Q: The target is a bacterial DNA-binding transcriptional regulator of the PadR family: MENKILRKLFLGFIHIHILYHADKEGIYGSWMLEELKGHGYDISAGTLYPILHQMEKDGLLYKKEIKVEGHIRKYYGATGQGVEVMKEARVKAYELFKEIK

The starting design is a 77-residue minibinder: SNEPIPMIAAIRADFQQMAKELRADMKELREHPEESGLGPKATRIVMDFLSGDLANVESILENARDVTDAEFVRANQ

Modelled complex:
Amino acid sequence: MENKILRKLFLGFIHIHILYHADKEGIYGSWMLEELKGHGYDISAGTLYPILHQMEKDGLLYKKEIKVEGHIRKYYGATGQGVEVMKEARVKAYELFKEIK
Amino acid sequence: SNEPIPMIAAIRADFQQMAKELRADMKELREHPEESGLGPKATRIVMDFLSGDLANVESILENARDVTDAEFVRANQ
Repeated sequence: MENKILRKLFLGFIHIHILYHADKEGIYGSWMLEELKGHGYDISAGTLYPILHQMEKDGLLYKKEIKVEGHIRKYYGATGQGVEVMKEARVKAYELFKEIK
Repeated sequence: SNEPIPMIAAIRADFQQMAKELRADMKELREHPEESGLGPKATRIVMDFLSGDLANVESILENARDVTDAEFVRANQ
């Protein structure tokens, strides 16, 4: 039987996923949208981009520029605060899955 | 004028609806936890996630109030 409450944790899981990729490799807004859809998150640009912007304002993400073959590319990385938030949320998600098995 | 452009207004309305649903879900879980099928520990964890999600949505609503469509897109690239 499917748990409707777990489906409603959608935004929290998206935040974890964003922070994970921002920390490991950096993210581009459009590429993050496709990555989330590939993992089964039904999310639009109109939802994702405000989330990314707010995470930057909250100090969880920062914009950075990297020079790739003479071009400047802009994307998000995770701050130290963002990594800590991700670790805490990941522990809670793990504990939740253990409780509902 | 004081009226937001249609794209920003639609985005704001979507987040307002999300906040309303989060508040309703939190209230239901608090008042009728037995209907969720969750034990007490799982209930606390779910409430923590919902509370964080609500705070995030409310922060987005506070910051999106006066941005134009063009400025919004540029700021999020």

Where do they meet?

A: The binder's second helix runs along a mostly helical site, including target residues I5 to H15, P50 to K57 and K92 to E99. Its other two helices reach target K8 and the stretch from G46 to P50. Every structure and binding outcome here comes from computation, not measurement.

Q: Binder F49 rests against target L9, K92 and A93. Is binding worse or better with F49→Y?

A: Worse, by prediction, and no reliable pose emerges. The added hydroxyl may be unwelcome among these mostly nonpolar contacts.

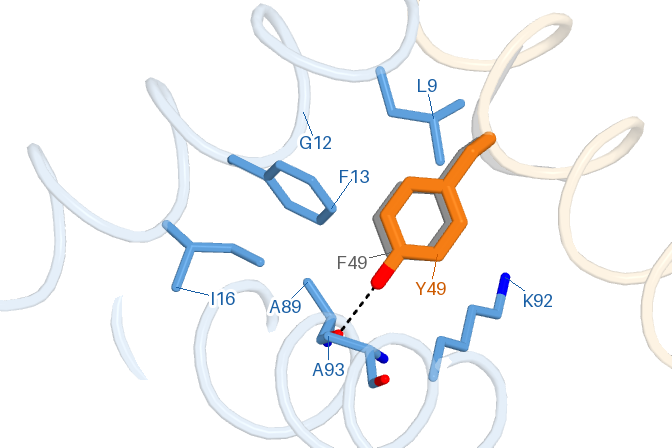
Binder F49→Y near target L9, K92 and A93, with the old side chain gray, the new one orange and target residues blue. These views use one predicted model apiece and draw its polar contacts as dashes; only those that persist from model to model count as bonds in the text.

Q: Binder D53 touches target L11 and hydrogen-bonds to the G12 backbone. Would binding be better or worse after D53→N?

A: Worse, apparently, with the predicted placement uncertain. Asparagine is similar in size, so the charged carboxylate may be what suits that backbone.

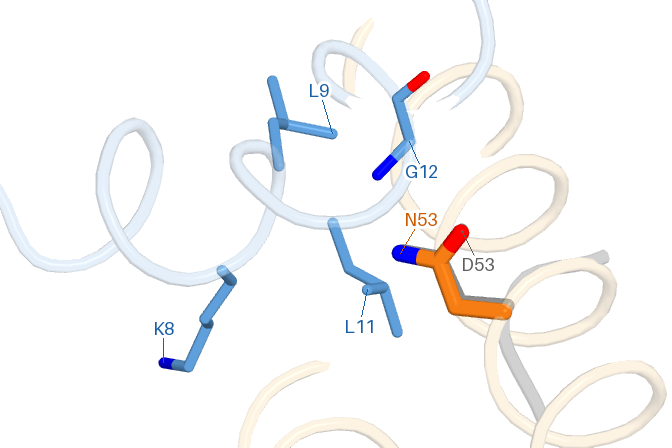
Binder D53→N near target L11 and G12.

Q: Binder F72 lies against target P50. Is F72→T together with F49→R worth synthesizing for tighter binding?

A: No, it is predicted to bind worse, without a dependable pose. Losing two aromatic rings probably costs packing, but their effects cannot be separated.

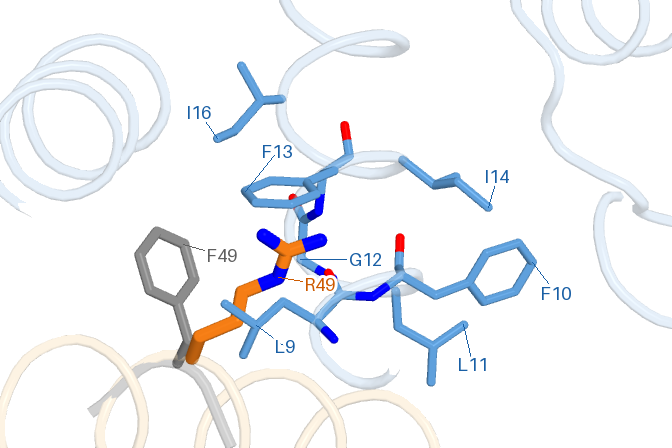
Binder F49→R near target L9, G12 and F13, with the variant laid onto the parent's pose.

Q: Binder N56 touches and hydrogen-bonds to target H15. Estimate whether N56→F improves, impairs or maintains binding.

A: It likely improves predicted binding, so this variant becomes the parent. The ring contacts target H15, I51, Q54 and M55, and binder L38 now meets target I5. Broader nonpolar packing seems to outweigh the lost hydrogen bond.

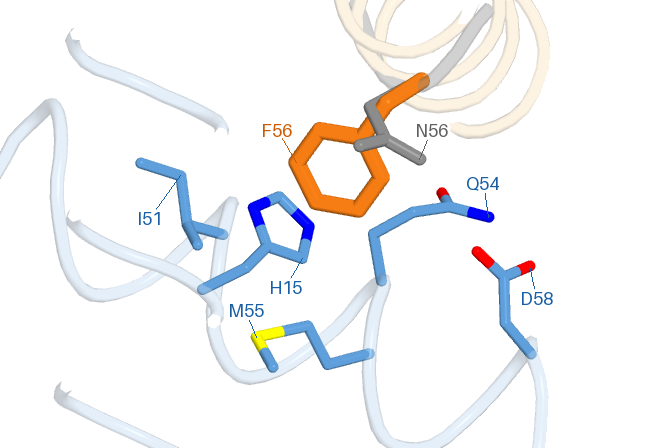
Binder N56→F near target H15, I51, Q54 and M55.

Q: Binder N63 now only grazes target Q54 and K57. Tighter or looser after N63→L?

A: Much looser, the prediction says, with no settled pose. Leucine may suit these polar neighbors poorly, though such faint contacts hardly explain the size of the loss.

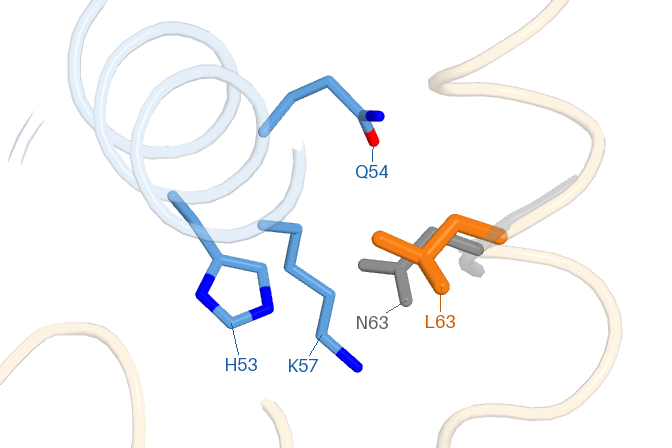
Binder N63→L near target Q54 and K57.

Q: Binder F56 sits among target H15, I51, Q54 and M55. How does F56→Y look?

A: Very poor: predicted binding deteriorates sharply and the pose becomes uncertain. The pocket may have no room or partner for a hydroxyl.

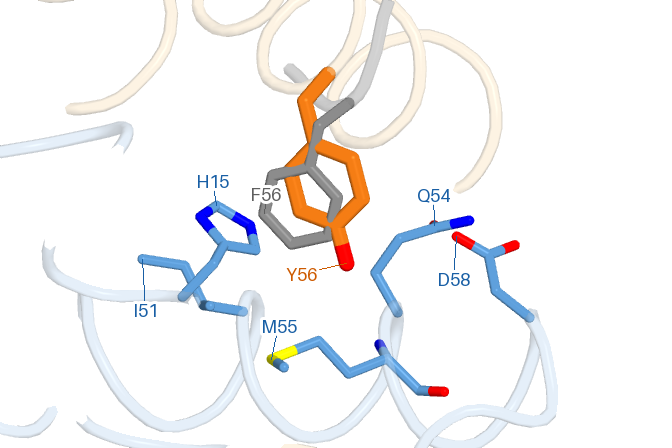
Binder F56→Y near target H15, I51, Q54 and M55.

Q: At those same two binder positions, is binding worse or better with F56→M plus N63→Q?

A: Far worse, as modelled. Binder Q63 hydrogen-bonds to target K57 and binder F72 gains contact with target P50, but M56 keeps only target Q54. An underfilled pocket is plausible, though either change could contribute.

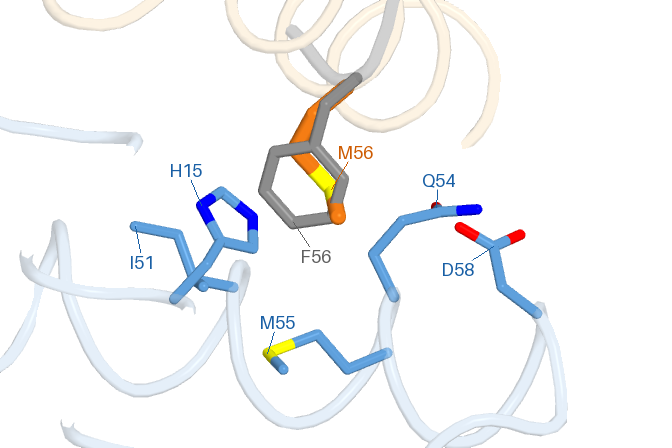
Binder F56→M near target H15, I51, Q54 and M55.

Q: Would binding be better or worse after D53→Y, at the binder position facing target L11 and G12?

A: Far worse is the prediction, with no trustworthy pose. A bulky ring probably cannot reproduce aspartate's close approach to the backbone.

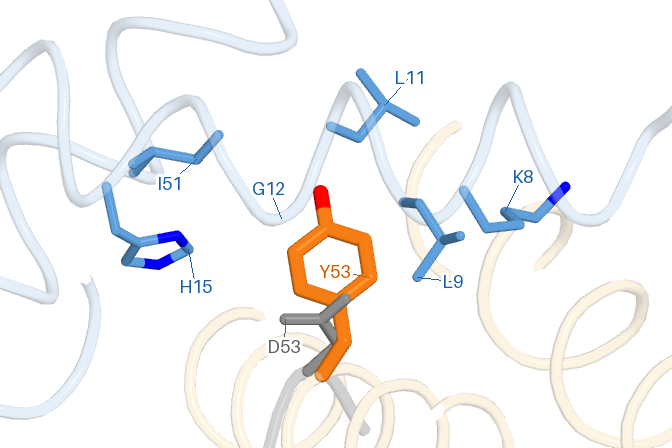
Binder D53→Y near target L11, G12 and H15.

Q: Binder T43 has no steady target contact, while I60 meets target P50, I51 and Q54. Is T43→Y with I60→L worth synthesizing?

A: Yes, likely worth it: predicted binding is far better, making this the parent. L60 keeps the same partners and Y43 stays off the target. Binder S1 and E3 gain backbone hydrogen bonds to target K57, and binder I5 meets target P50, while binder L38 loses its contact. Leucine might fit better, or tyrosine might steady the fold; neither can be credited alone.

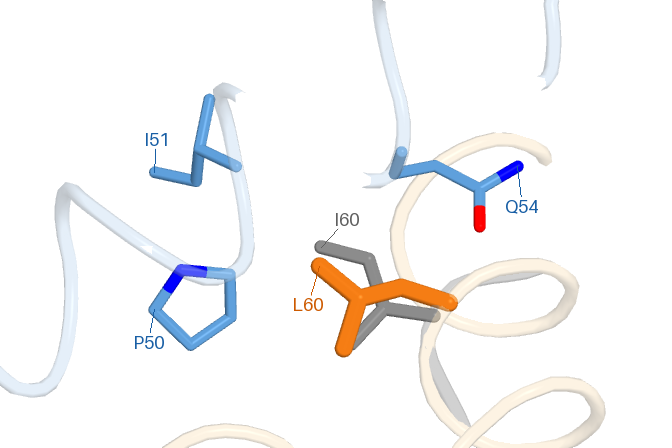
Binder I60→L near target P50, I51 and Q54.

Q: Binder L60 covers target P50, I51 and Q54. Estimate the effect of L60→S.

A: It likely impairs binding severely, and the prediction finds no convincing pose. Small, polar serine presumably leaves bare a patch that leucine or isoleucine covers.

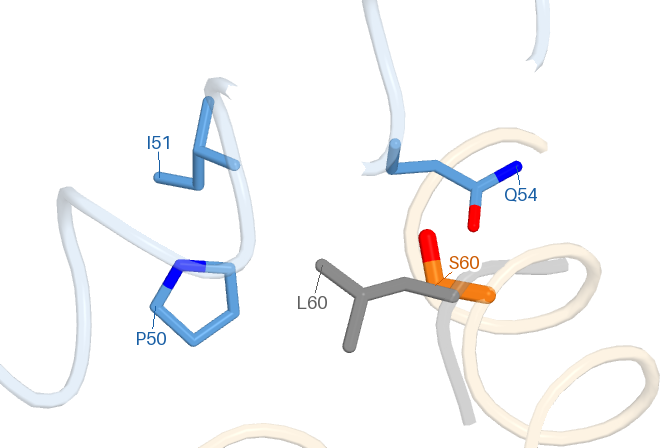
Binder L60→S near target P50, I51 and Q54.

Q: Binder D25 forms a salt bridge with target K8. Tighter or looser after D25→G?

A: Much looser, as computed. Glycine scarcely reaches K8, and the binder's N-terminal contacts with target K57 and P50 disappear. Losing the charge pair and loosening the helix could both matter.

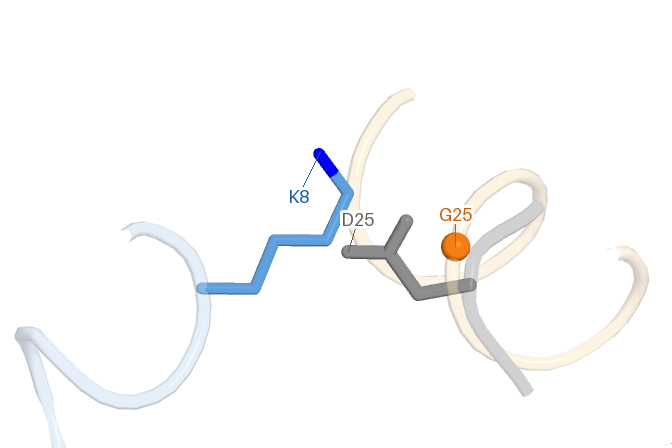
Binder D25→G near target K8.

Q: Binder A75 just brushes target H53. How does A75→I look?

A: Poor; predicted binding deteriorates. I75 packs against H53 and makes a backbone hydrogen bond with target K74, and binder L38 regains target I5. However, the binder's N-terminal contacts with target K57 and P50 vanish, perhaps displaced by the added bulk.

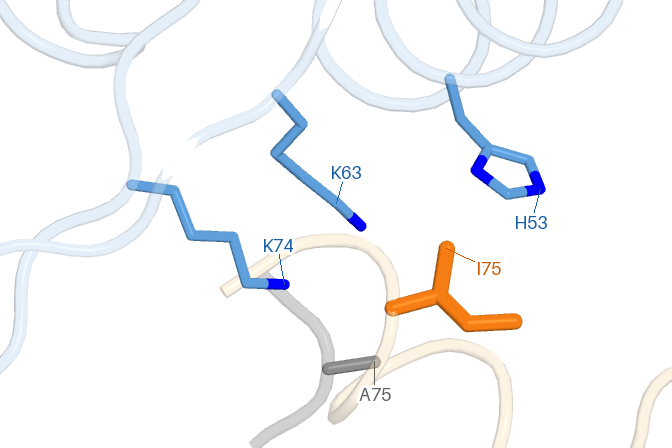
Binder A75→I near target H53 and K74.

Q: Binder E62 has no lasting target contact. Is binding worse or better with E62→A?

A: Better, by prediction, and this becomes the parent. Alanine also stays off the target, so contacts do not explain the gain. It may favor the helix or remove an unhelpful charge.

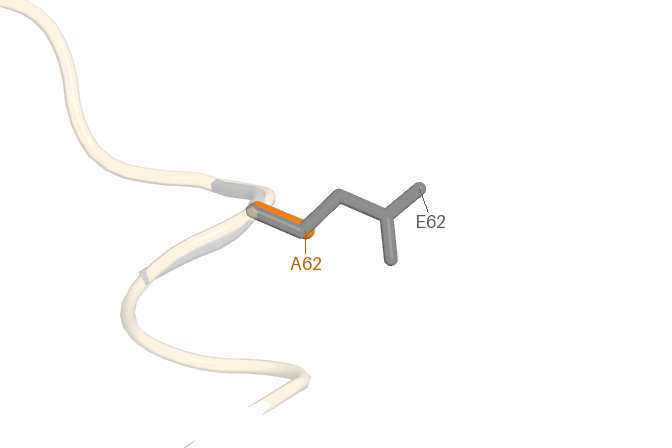
Binder E62→A, with no target residue close enough to draw.

Q: Binder N2 makes a backbone hydrogen bond with target K57, and F49 touches target L9, G12, A89, K92 and A93. Better or worse after N2→K with F49→W?

A: Worse, the modelling suggests. K2 barely reaches K57. W49 hydrogen-bonds to the target's L9 backbone and adds F13 and I16, but loses A89. Crowding by tryptophan or repulsion between the lysines could be responsible.

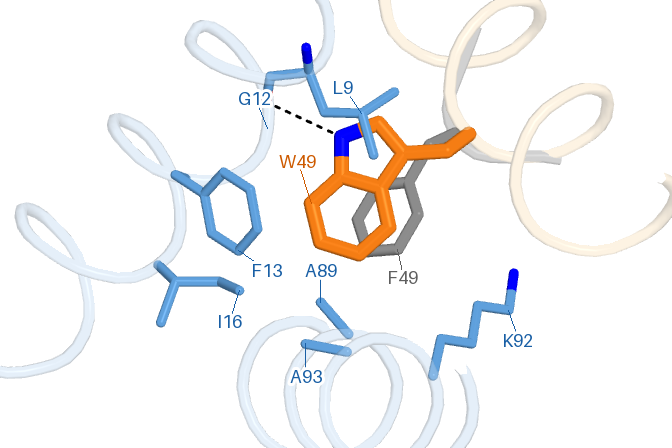
Binder F49→W near target L9, F13, I16 and A89.

Q: Binder S1 has a backbone hydrogen bond to target K57, and I11 lies on target G46. Is S1→Q with I11→W worth synthesizing?

A: No, it is expected to bind far worse. W11 meets target P50 instead, Q1 loses steady contact, and binder E3 and I5 lose contacts too. The large ring may dislodge the N-terminal segment, though its effect is not isolated.

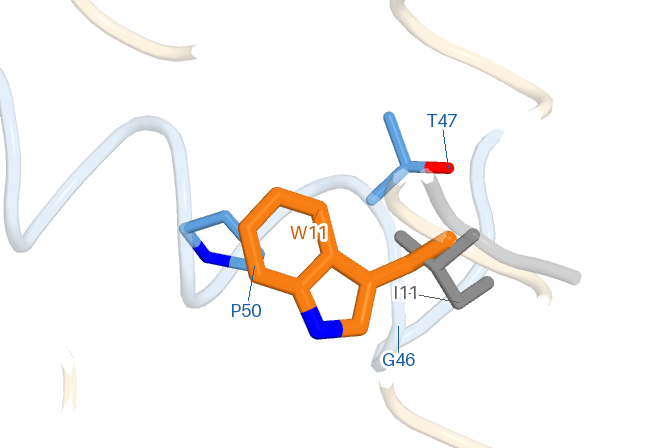
Binder I11→W near target G46, T47 and P50.

Q: Binder V57 grazes target L11, beside D53 and its bond to target G12. Estimate the effect of D53→Q with V57→Q.

A: It likely impairs binding greatly, leaving the predicted pose unresolved. That fits a need for aspartate at 53, although V57→Q may share the blame.

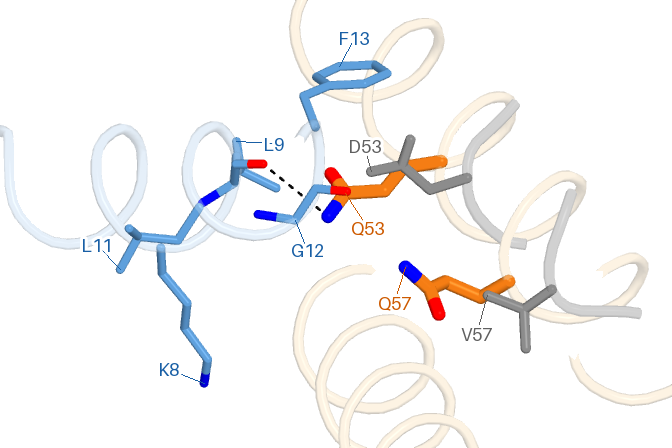
Binder D53→Q and V57→Q near target K8, L9, L11 and G12.

Q: Binder P6 lightly touches target H53. Tighter or looser after P6→S?

A: Much looser, in the prediction. Serine makes no steady contact, and binder S1, E3 and I5 lose their links to target K57 and P50. Proline's rigidity probably holds that segment in position.

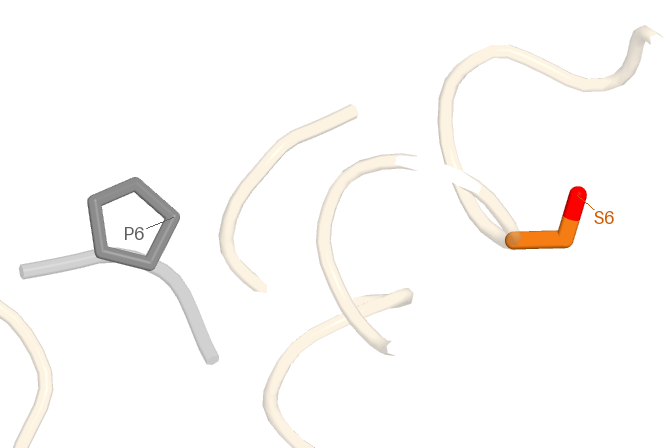
Binder P6→S, with the parent laid onto the new pose and no target residue close enough to draw.

Q: Binder I11 meets target G46, while N76 touches target Y49 and makes a backbone hydrogen bond with it. How does I11→Q with N76→F look?

A: Poor, with weaker binding predicted. Q11 gains a hydrogen bond to the G46 backbone, but F76 touches Y49 without one, and binder F72 loses contact with G46. The trade seems unfavorable, though neither change is isolated.

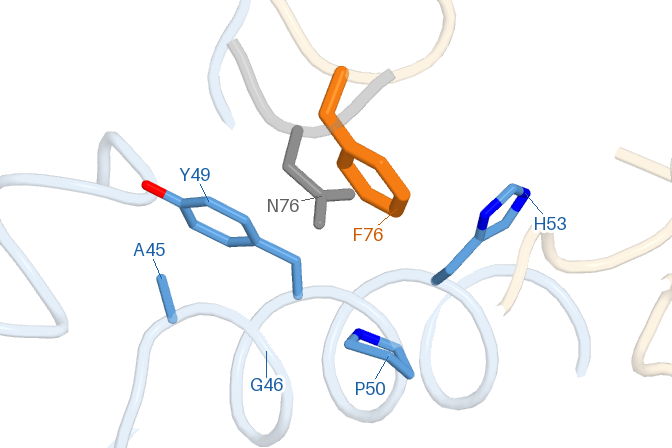
Binder N76→F near target G46, Y49 and P50.

Q: Binder D48 forms a salt bridge with target K92. Is binding worse or better with D48→E?

A: Neither; predicted binding is about the same, so the parent stays. Glutamate keeps the bridge, the flexible lysine presumably accommodating its extra length.

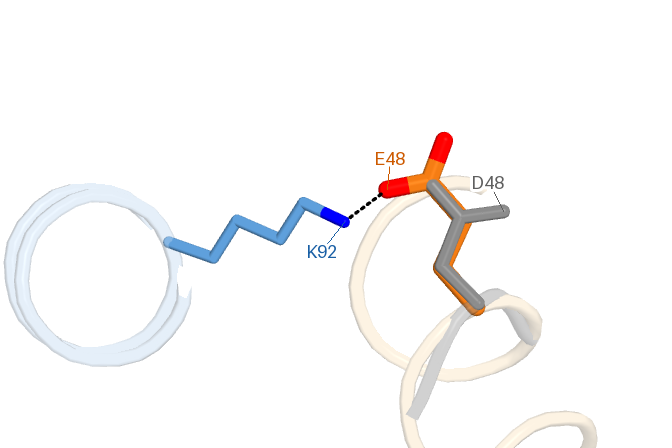
Binder D48→E near target K92.

Q: Which design is best overall?

A: The one carrying N56→F, T43→Y, I60→L and E62→A, with a confidently modelled interface and far better predicted binding than the start.

Its sequence is: SNEPIPMIAAIRADFQQMAKELRADMKELREHPEESGLGPKAYRIVMDFLSGDLAFVESLLANARDVTDAEFVRANQ

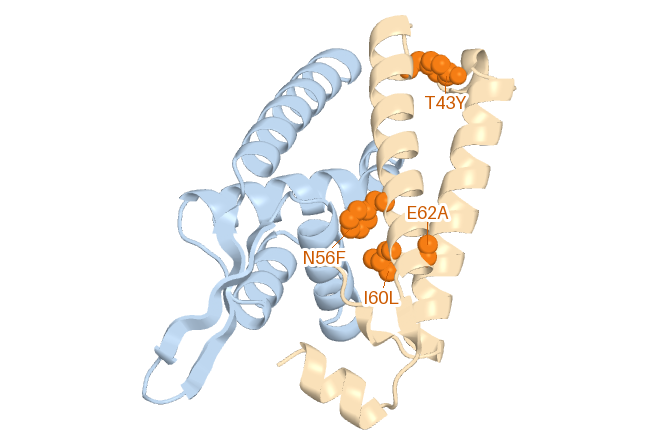
The final complex, with the target pale blue, the binder pale orange and side chains that differ from the start as orange spheres.

Q: What does this target want from a binder?

A: The predictions favor a nonpolar core along the binder's second helix: phenylalanine at 49 against target L9 and A93, phenylalanine at 56 by target H15, I51 and M55, and leucine at 60 over target P50 and I51. Around it they favor aspartate at 53 for the target's G12 backbone, aspartate at 25 for target K8, either acidic residue at 48 for target K92, and asparagine at 63 by target Q54. Away from the interface, they favor alanine at 62 and accept tyrosine at 43.

They also favor keeping binder P6 and the N-terminal segment against target K57 and P50. Avoid hydroxyls on the two core rings, a small polar residue at 60, replacements for D53, and added bulk at 75. A new local contact is not enough when others are lost in exchange.